User: The site on this target, an HTH LytTR-type domain-containing protein from Bacillota, mixes greasy side chains with charged and polar ones. How can a binder cover the first kind while accommodating the rest?

The target is: MKLIFKTDKNMAAETALIFTHPNEQRIKQQIEIAVQTNGKTITALNALNNRNIQVPIQAILIVESEERMCNLRLTTGEMYLYMKRLKYAEVDFCSNGFIRINNQMIVNIKEVQQFAPTANARIEIILSDGSTYFISRHYIKNFRRALS

The starting minibinder, 71 residues long, is: QSKPSVSFEVDEERRLITARIIVPRMYVNIIERNLTEAVQRAVGDAAALTFSLRERGVKGEVEVIGEIRFN

This is the structural model for those sequences.
């Protein structure tokens, strides 16, 4: 890249405006890094076609217990099966910002938009898709720790 | 292990950089979040970032279009 410097008497003192060369390269480099999806994936089952699919963990909104397995609901609305019981799913997801909120569910903490305590010593949460859930009393300490 | 390609378009007259990224639909929110953080790190308040999506002919893929407009 070749740099050409020009002066402009009409600019404020101690200012410079560089439109394309340095800002272009800095932004392009940061964007090229940002599109690399090096995060963990998990294998899930598409129940509609019975095929396995690799799902990025950070695309998951909710993991919900269903019989001997879990439903995964993605932030984009798709649903897949995770072929483990919730307690094992909790272990698989815990290092990736997921927290258990009740006996049936774990949630992606990054997708909690709002939360507030309730009169029943529980916490109401609103997720990025607008859905509302309650953190039961047993799990509140873990939720507050995940927020720090 | 997917490494999506990025293409760039620069319009110096409009002070605009356009980034286009083709990804599976399930990655859209991840990409938008990552791009938002990357632009903030690179230029802070000097630019505004907006997103749009374009459907691709290939099933399951979308084009994320990030427009970076400088003040």
């Amino acid at each position: 890249m070749k740099l050409i410097f020009k002066t402009d008497k009409n600019m404020a003192a101690e200012t410079a405006l560089i439109f394309t060369h340095p800002n272009e390269q800095r932004i392009k480099q940061q964007i090229e890094i940002a599109v690399q999806t090096n995060g963990k994936t998990i294998t899930a089952l598409n129940a509609l076609n019975n095929r396995n699919i690799q799902v990025p963990i950070q695309a998951i909104l909710i993991v919900e217990s269903e019989e001997r397995m879990c439903n995964l609901r993605l932030t984009t609305g798709e649903m897949y099966l995770y072929m483990k019981r919730l307690k094992y799913a909790e272990v698989d997801f815990c290092s990736n910002g997921f927290i258990r909120i009740n006996n049936q569910m774990i949630v992606n903490i990054k997708e909690v938009q709002q939360f507030a305590p309730t009169a029943n010593a529980r916490i109401e949460i609103i997720l990025s898709d607008g859905s509302t859930y309650f953190i039961s009393r047993h799990y509140i300490k873990n939720f507050r720790r995940a927020l720090s | 292990q997917s490494k999506p390609s990025v293409s760039f378009e620069v319009d110096e007259e409009r002070r605009l950089i356009t980034a286009r990224i083709i990804v599976p639909r399930m990655y859209v929110n991840i990409i938008e979040r990552n791009l938002t953080e990357a632009v903030q790190r690179a230029v802070g308040d000097a630019a505004a970032l907006t997103f749009s999506l374009r459907e691709r002919g290939v099933k399951g893929e979308v084009e994320v279009i990030g427009e970076i407009r400088f003040n």

Expert: It begins by laying its first helix and several strands against the target helix bearing Ile27, Ile31 and Val35, with one end of the binder helix reaching target Pro56. All structures and binding outcomes here are computational estimates, and none has been measured. Each round edits the incumbent, the best binder so far.

User: What verdict would you give phenylalanine in place of Arg15 with valine in place of Ile21?

Expert: Favourable; predicted binding goes up, and both edits enter the incumbent. On the second strand, the smaller Val21 still meets target Val35, while position 15 has no stable contact before or after. The contacts don't explain the gain or say which edit supplies it.

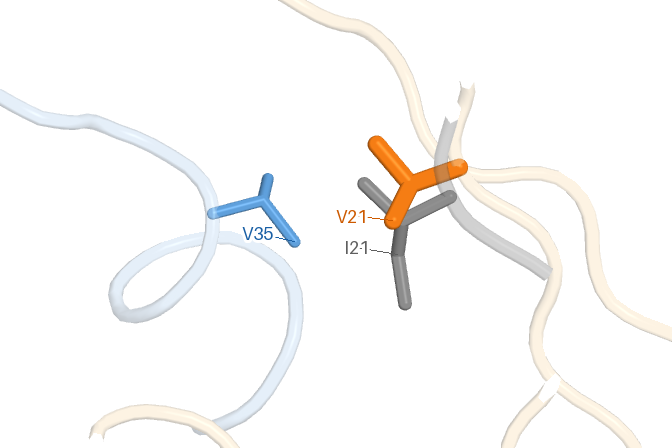
Valine in place of Ile21 beside target Val35, with the old side chain gray, the new one orange and target residues blue. Dashes in these pictures mark polar contacts in a single prediction; only those that persist from model to model count as bonds in the text.

User: What would you anticipate from valine in place of Leu35?

Expert: A predicted improvement, so it is carried forward. This helix position still rests on target Ile31, and binder Val39 now joins it, although binder Arg41 loses a hydrogen bond to target Gln30. The shorter side chain may let the helices nest more closely.

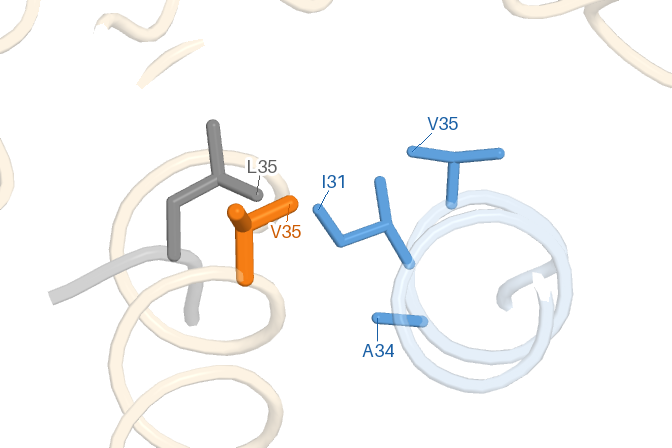
Valine in place of Leu35, with target Ile31, Ala34 and Val35.

User: Should threonine in place of Ala38 with valine in place of Phe70 leave binding intact?

Expert: No, the prediction is far worse. Thr38 still meets target Gln30, but Val70, on the fourth strand, gives up the ring's contacts with target Ile18, Phe19 and Ile27. Lost hydrophobic coverage is a plausible cause, though neither edit is isolated.

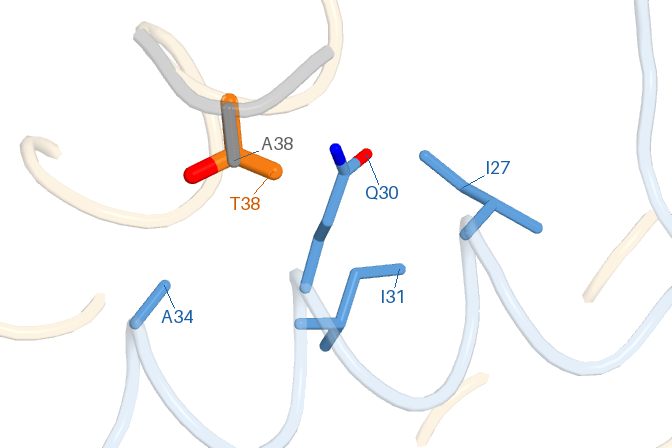
Threonine in place of Ala38, with target Ile27, Gln30, Ile31 and Ala34.

User: How would you judge tyrosine in place of Phe8?

Expert: Unfavourable; modelled binding goes down. Phe8, on the first strand, lies against target Lys28, Ile31 and Glu32. Tyrosine hydrogen-bonds to Glu32 and the Lys28 backbone, but both it and binder Val35 lose Ile31. The new bonds apparently don't repay the lost packing.

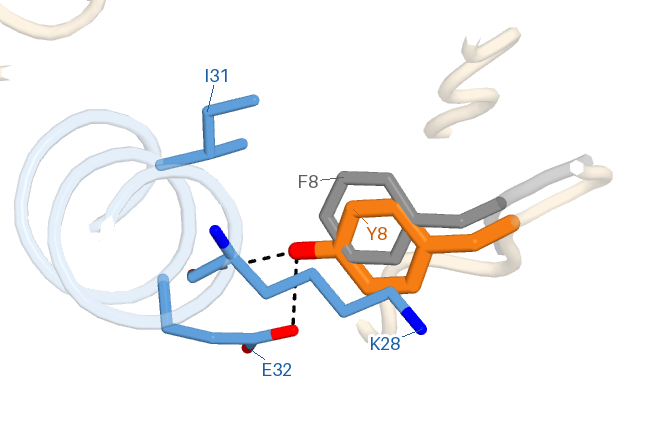
Tyrosine in place of Phe8, with target Lys28, Ile31 and Glu32.

User: What would you expect from phenylalanine in place of Val39 with tyrosine in place of Asn71?

Expert: A decline in predicted binding. Helix position 39 loses target Ile31, and the binder's terminal residue loses its backbone hydrogen bond to target Thr15. Neither ring finds a lasting partner, so either edit could be responsible.

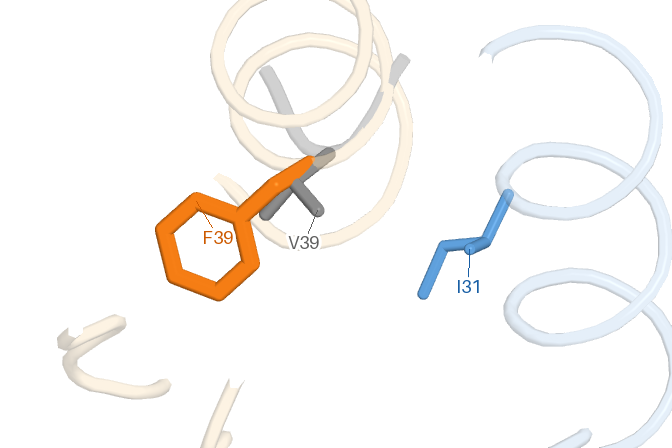
Phenylalanine in place of Val39, with target Ile31.

User: Would leucine in place of Ser2 with isoleucine in place of Ala42 change binding?

Expert: Yes, for the better in the prediction, and both join the incumbent. Leu2, in a loop, forms a backbone-to-backbone hydrogen bond with target Thr37. Helix position 42 trades a backbone hydrogen bond to target Arg26 for packing against Arg26, Ile27 and Gln30. Extra buried surface may help, as may the new bond.

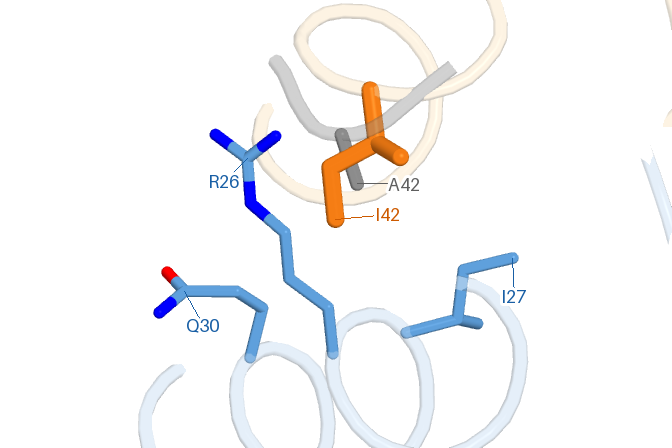
Isoleucine in place of Ala42, with target Arg26, Ile27 and Gln30.

User: What is your verdict on threonine in place of Asn29 with lysine in place of Asn34?

Expert: Unfavourable; computed binding falls sharply. Yet these helix positions keep their respective hydrogen bonds to target Thr75 and the Ala34 backbone, and Lys34 adds one to the backbone of target Gln36. The contacts leave this loss unexplained.

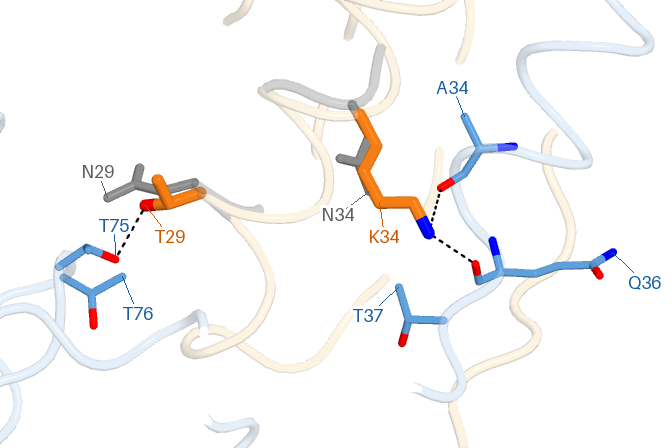
Threonine in place of Asn29 and lysine in place of Asn34, with target Ala34, Gln36 and Thr75.

User: What outcome would arginine in place of Ile30 bring?

Expert: A large predicted decline. Ile30, on the helix, nestles against target Pro56, Gln58 and Ala59, whereas the arginine variant cannot be placed reliably on the target. A long, charged side chain probably fits poorly where a compact hydrophobic one sits.

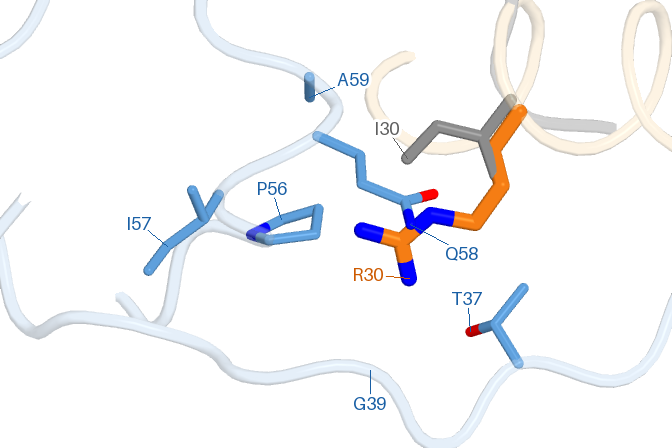
Arginine in place of Ile30, overlaid on the earlier pose, with target Pro56, Gln58 and Ala59.

User: Should I expect glutamine in place of Glu12 with phenylalanine in place of Tyr27 to change binding?

Expert: Yes, it is predicted to be much worse, with no dependable bound arrangement. Removing the loop's negative charge near target Glu24 looks harmless, which casts suspicion on the lost hydroxyl of Tyr27, a helix residue touching target Thr37 and Pro56. The pairing prevents a firm assignment.

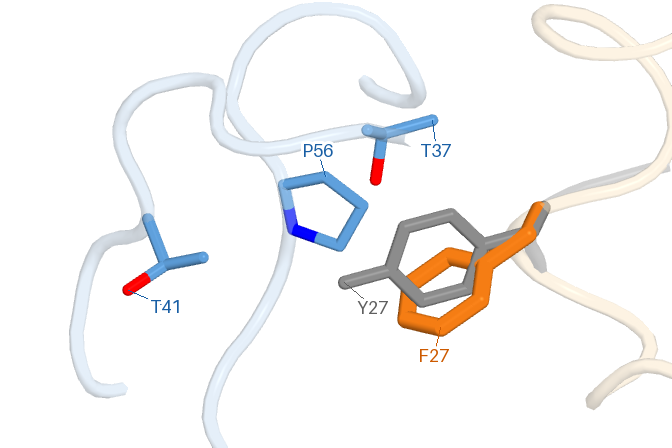
Phenylalanine in place of Tyr27, overlaid on the earlier pose, with target Thr37, Thr41 and Pro56.

User: How do you rate arginine in place of Val6 with tryptophan in place of Ile42?

Expert: Strongly unfavourable for predicted binding, and no convincing complex emerges. In the incumbent, loop residue Val6 touches target Glu32 and Val35, while Ile42 meets target Arg26, Ile27 and Gln30. Charge at the first position or bulk at the second could spoil that fit.

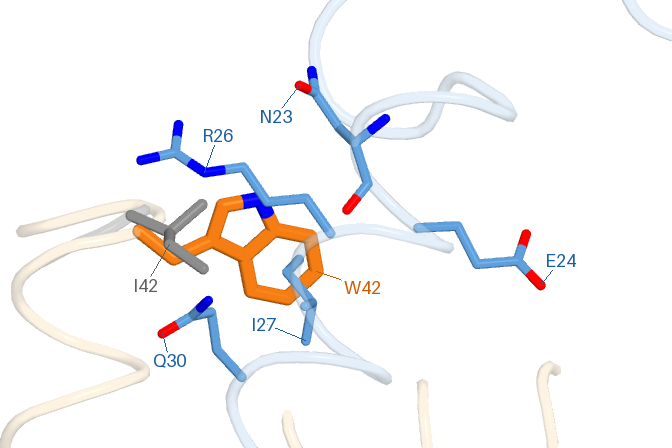
Tryptophan in place of Ile42, overlaid on the earlier pose, with target Arg26, Ile27 and Gln30.

User: What do you anticipate for tyrosine in place of both Val6 and Asn29?

Expert: A steep decline in modelled binding, with the binder's placement uncertain. The rings may be too large for Val6's spot against target Glu32 and Val35, or for the place where Asn29 hydrogen-bonds to target Thr75.

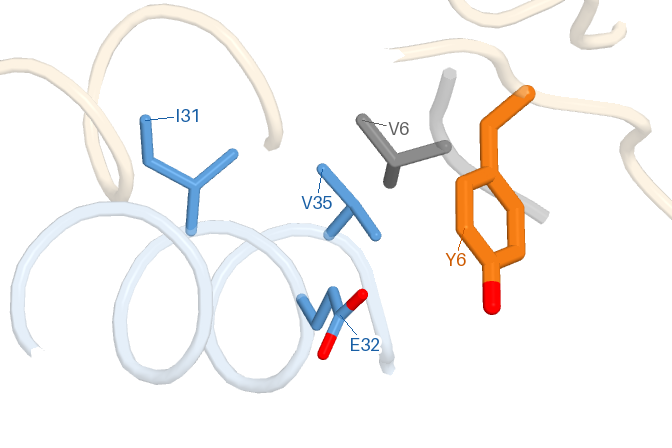
Tyrosine in place of Val6, overlaid on the earlier pose, with target Ile31, Glu32 and Val35.

User: Does leucine in place of Glu12 with asparagine in place of Ile42 leave binding intact or change it?

Expert: It changes predicted binding greatly, for the worse. Leu12 removes the like-charge pairing with target Glu24 and touches target Met1. Asn42 keeps target Ile27 and Gln30 but loses Arg26, and binder Val10, Ala19 and Tyr27 shed contacts too. A polar amide may suit the Ile27 surface poorly, though Leu12 could also contribute.

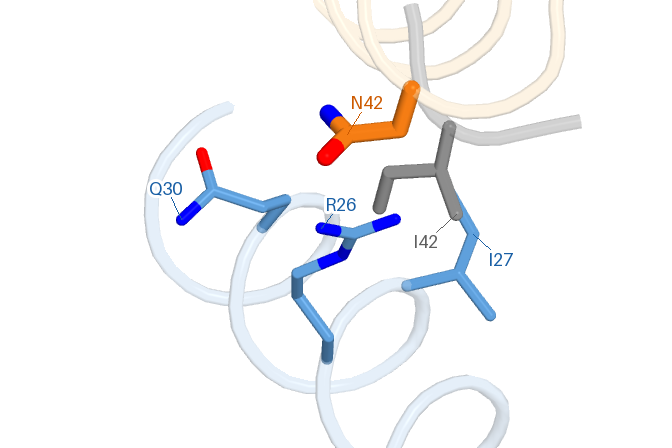
Asparagine in place of Ile42, with target Arg26, Ile27 and Gln30.

User: What verdict goes to histidine in place of Tyr27 with valine in place of Ile68?

Expert: Unfavourable; expected binding drops a long way. His27 keeps target Pro56 but loses Thr37, and strand position 68, which only grazes target Ile27 and Ile31 as isoleucine, loses touch. Binder Met26 also leaves target Tyr80. This again suggests that tyrosine matters at 27, without isolating it.

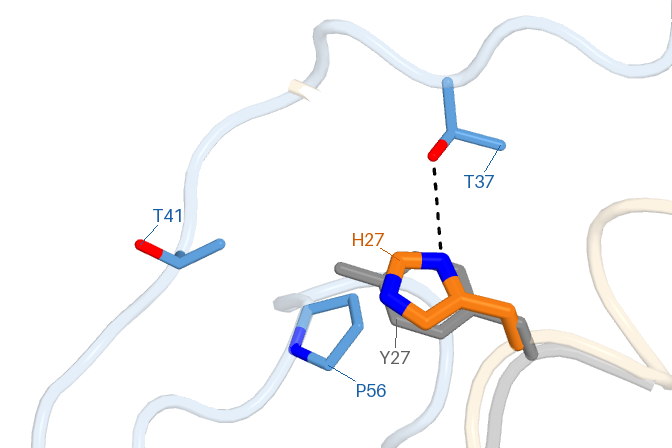
Histidine in place of Tyr27, with target Thr37, Thr41 and Pro56.

User: What would follow from arginine in place of Val21 with aspartate in place of Arg33?

Expert: A large computed decline, with no trustworthy placement. Arg33, on the helix, forms a salt bridge with target Glu111, which aspartate would tend to repel. Arginine at 21 also brings charge to a position brushing target Val35. Either could be costly.

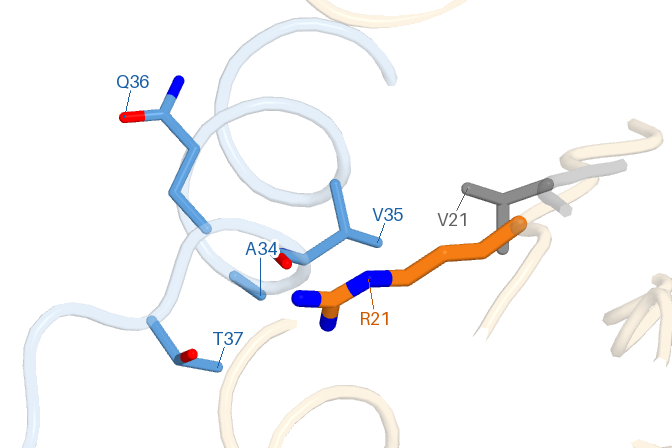
Arginine in place of Val21, overlaid on the earlier pose, with target Ala34, Val35, Gln36 and Thr37.

User: Would isoleucine in place of Val39 alter binding?

Expert: It leaves predicted binding about the same, and the incumbent keeps valine. Isoleucine holds target Ile31 and adds Ile27, while binder Ala38 loses target Gln30. The gain and loss may cancel.

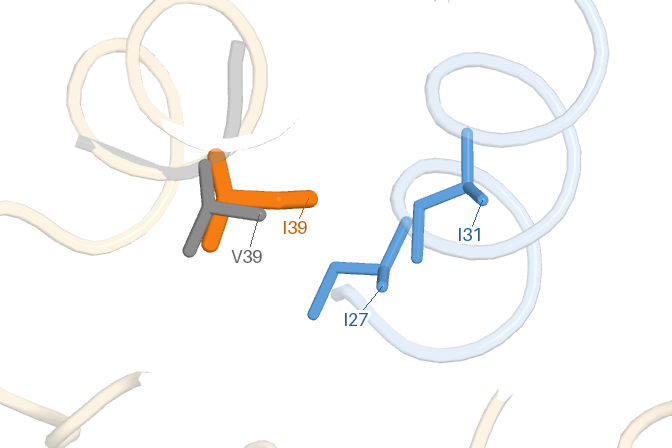
Isoleucine in place of Val39, with target Ile27 and Ile31.

User: How would you judge glutamate in place of Lys3?

Expert: Unfavourable; predicted binding goes down. Either loop residue touches target Gln36, and binder Pro4 even regains a backbone hydrogen bond to it, so the contacts offer no explanation. The charge reversal may matter at longer range.

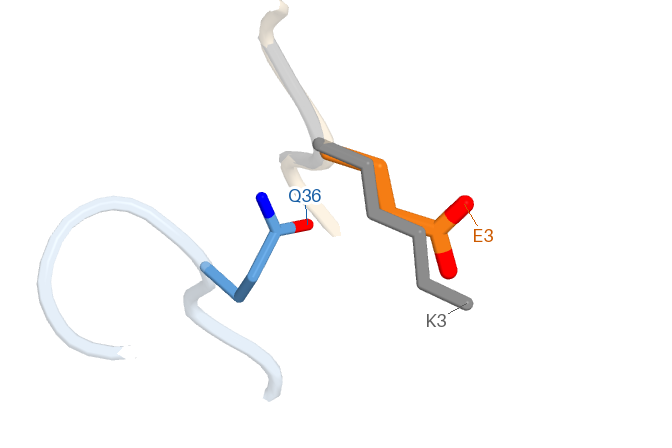
Glutamate in place of Lys3, with target Gln36.

User: What would you expect of tryptophan in place of Val39?

Expert: A large decline in modelled binding. Tryptophan meets target Ile27 instead of Ile31, and the binder shifts, with its Val10 leaving target Glu24 and its Ala38 leaving target Gln30. Together with the phenylalanine and isoleucine rounds, this suggests room for a branched aliphatic side chain but not a ring.

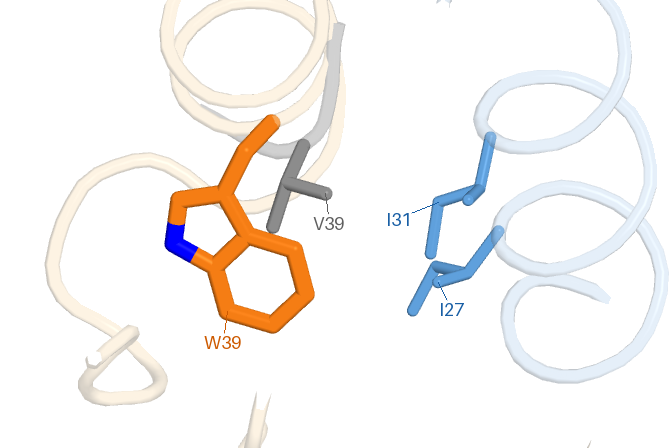
Tryptophan in place of Val39, with target Ile27 and Ile31.

User: Should glutamine in place of Phe8 with arginine in place of Ala19 preserve binding or change it?

Expert: Change it, much for the worse by prediction, leaving no well-defined complex. Both original strand residues cover target Ile31, and Phe8 also spans target Lys28 and Glu32. Burying an amide or a charge against that isoleucine is probably expensive.

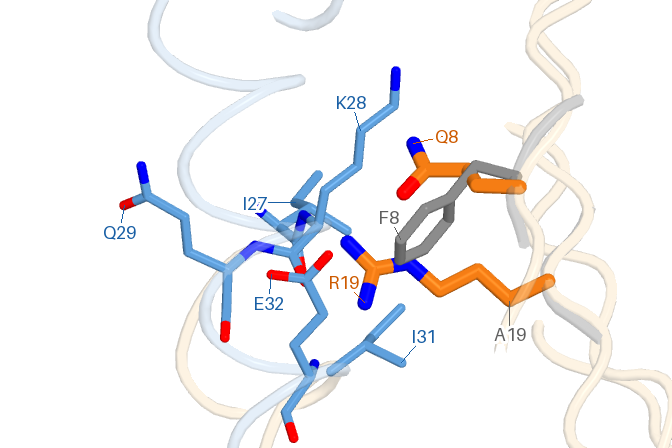
Glutamine in place of Phe8 and arginine in place of Ala19, overlaid on the earlier pose, with target Lys28, Ile31 and Glu32.

User: Where does that leave the design?

Expert: The best overall carries leucine in place of Ser2, phenylalanine in place of Arg15, valine in place of both Ile21 and Leu35, and isoleucine in place of Ala42. It is predicted to bind far better than the start, through a confidently modelled interface in which Phe15 now touches target Thr15 and Phe19.

Its sequence is: QLKPSVSFEVDEERFLITARVIVPRMYVNIIERNVTEAVQRIVGDAAALTFSLRERGVKGEVEVIGEIRFN

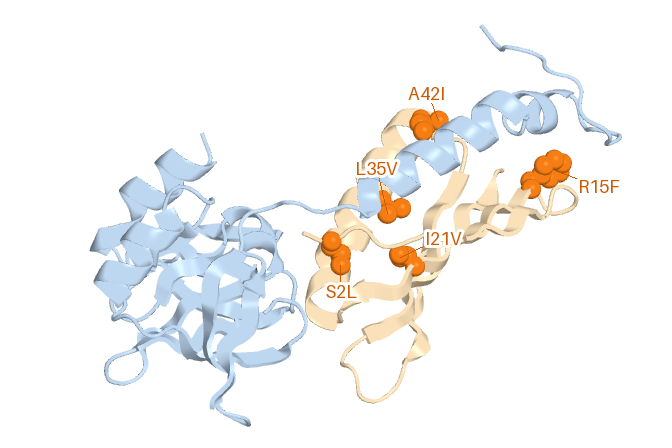
The whole final complex, with the target pale blue, the binder pale orange and side chains that differ from the start as orange spheres.

User: So what does this target want from a binder?

Expert: The predictions favour a closely fitted hydrophobic cover over target Ile27, Ile31 and Val35. On the binder, single edits support phenylalanine over tyrosine at 8, valine over leucine at 35, and valine or isoleucine at 39. Beside target Pro56, they strongly support isoleucine over arginine at binder position 30.

Paired edits suggest, less firmly, keeping binder Ile42 and Phe70 over target Ile27, small nonpolar residues at binder positions 6, 19 and 21, and Tyr27 against target Thr37 and Pro56. Around that core, the favoured design pairs its Asn29 with target Thr75, its Asn34 with the target Ala34 backbone, and its Arg33 with target Glu111.

The predictions argue against charged or polar groups in the hydrophobic core, aromatic bulk at binder position 39, and glutamate at position 3. Extra hydrogen bonds are no guarantee of better predicted binding, particularly when they come at the expense of packing on target Ile31.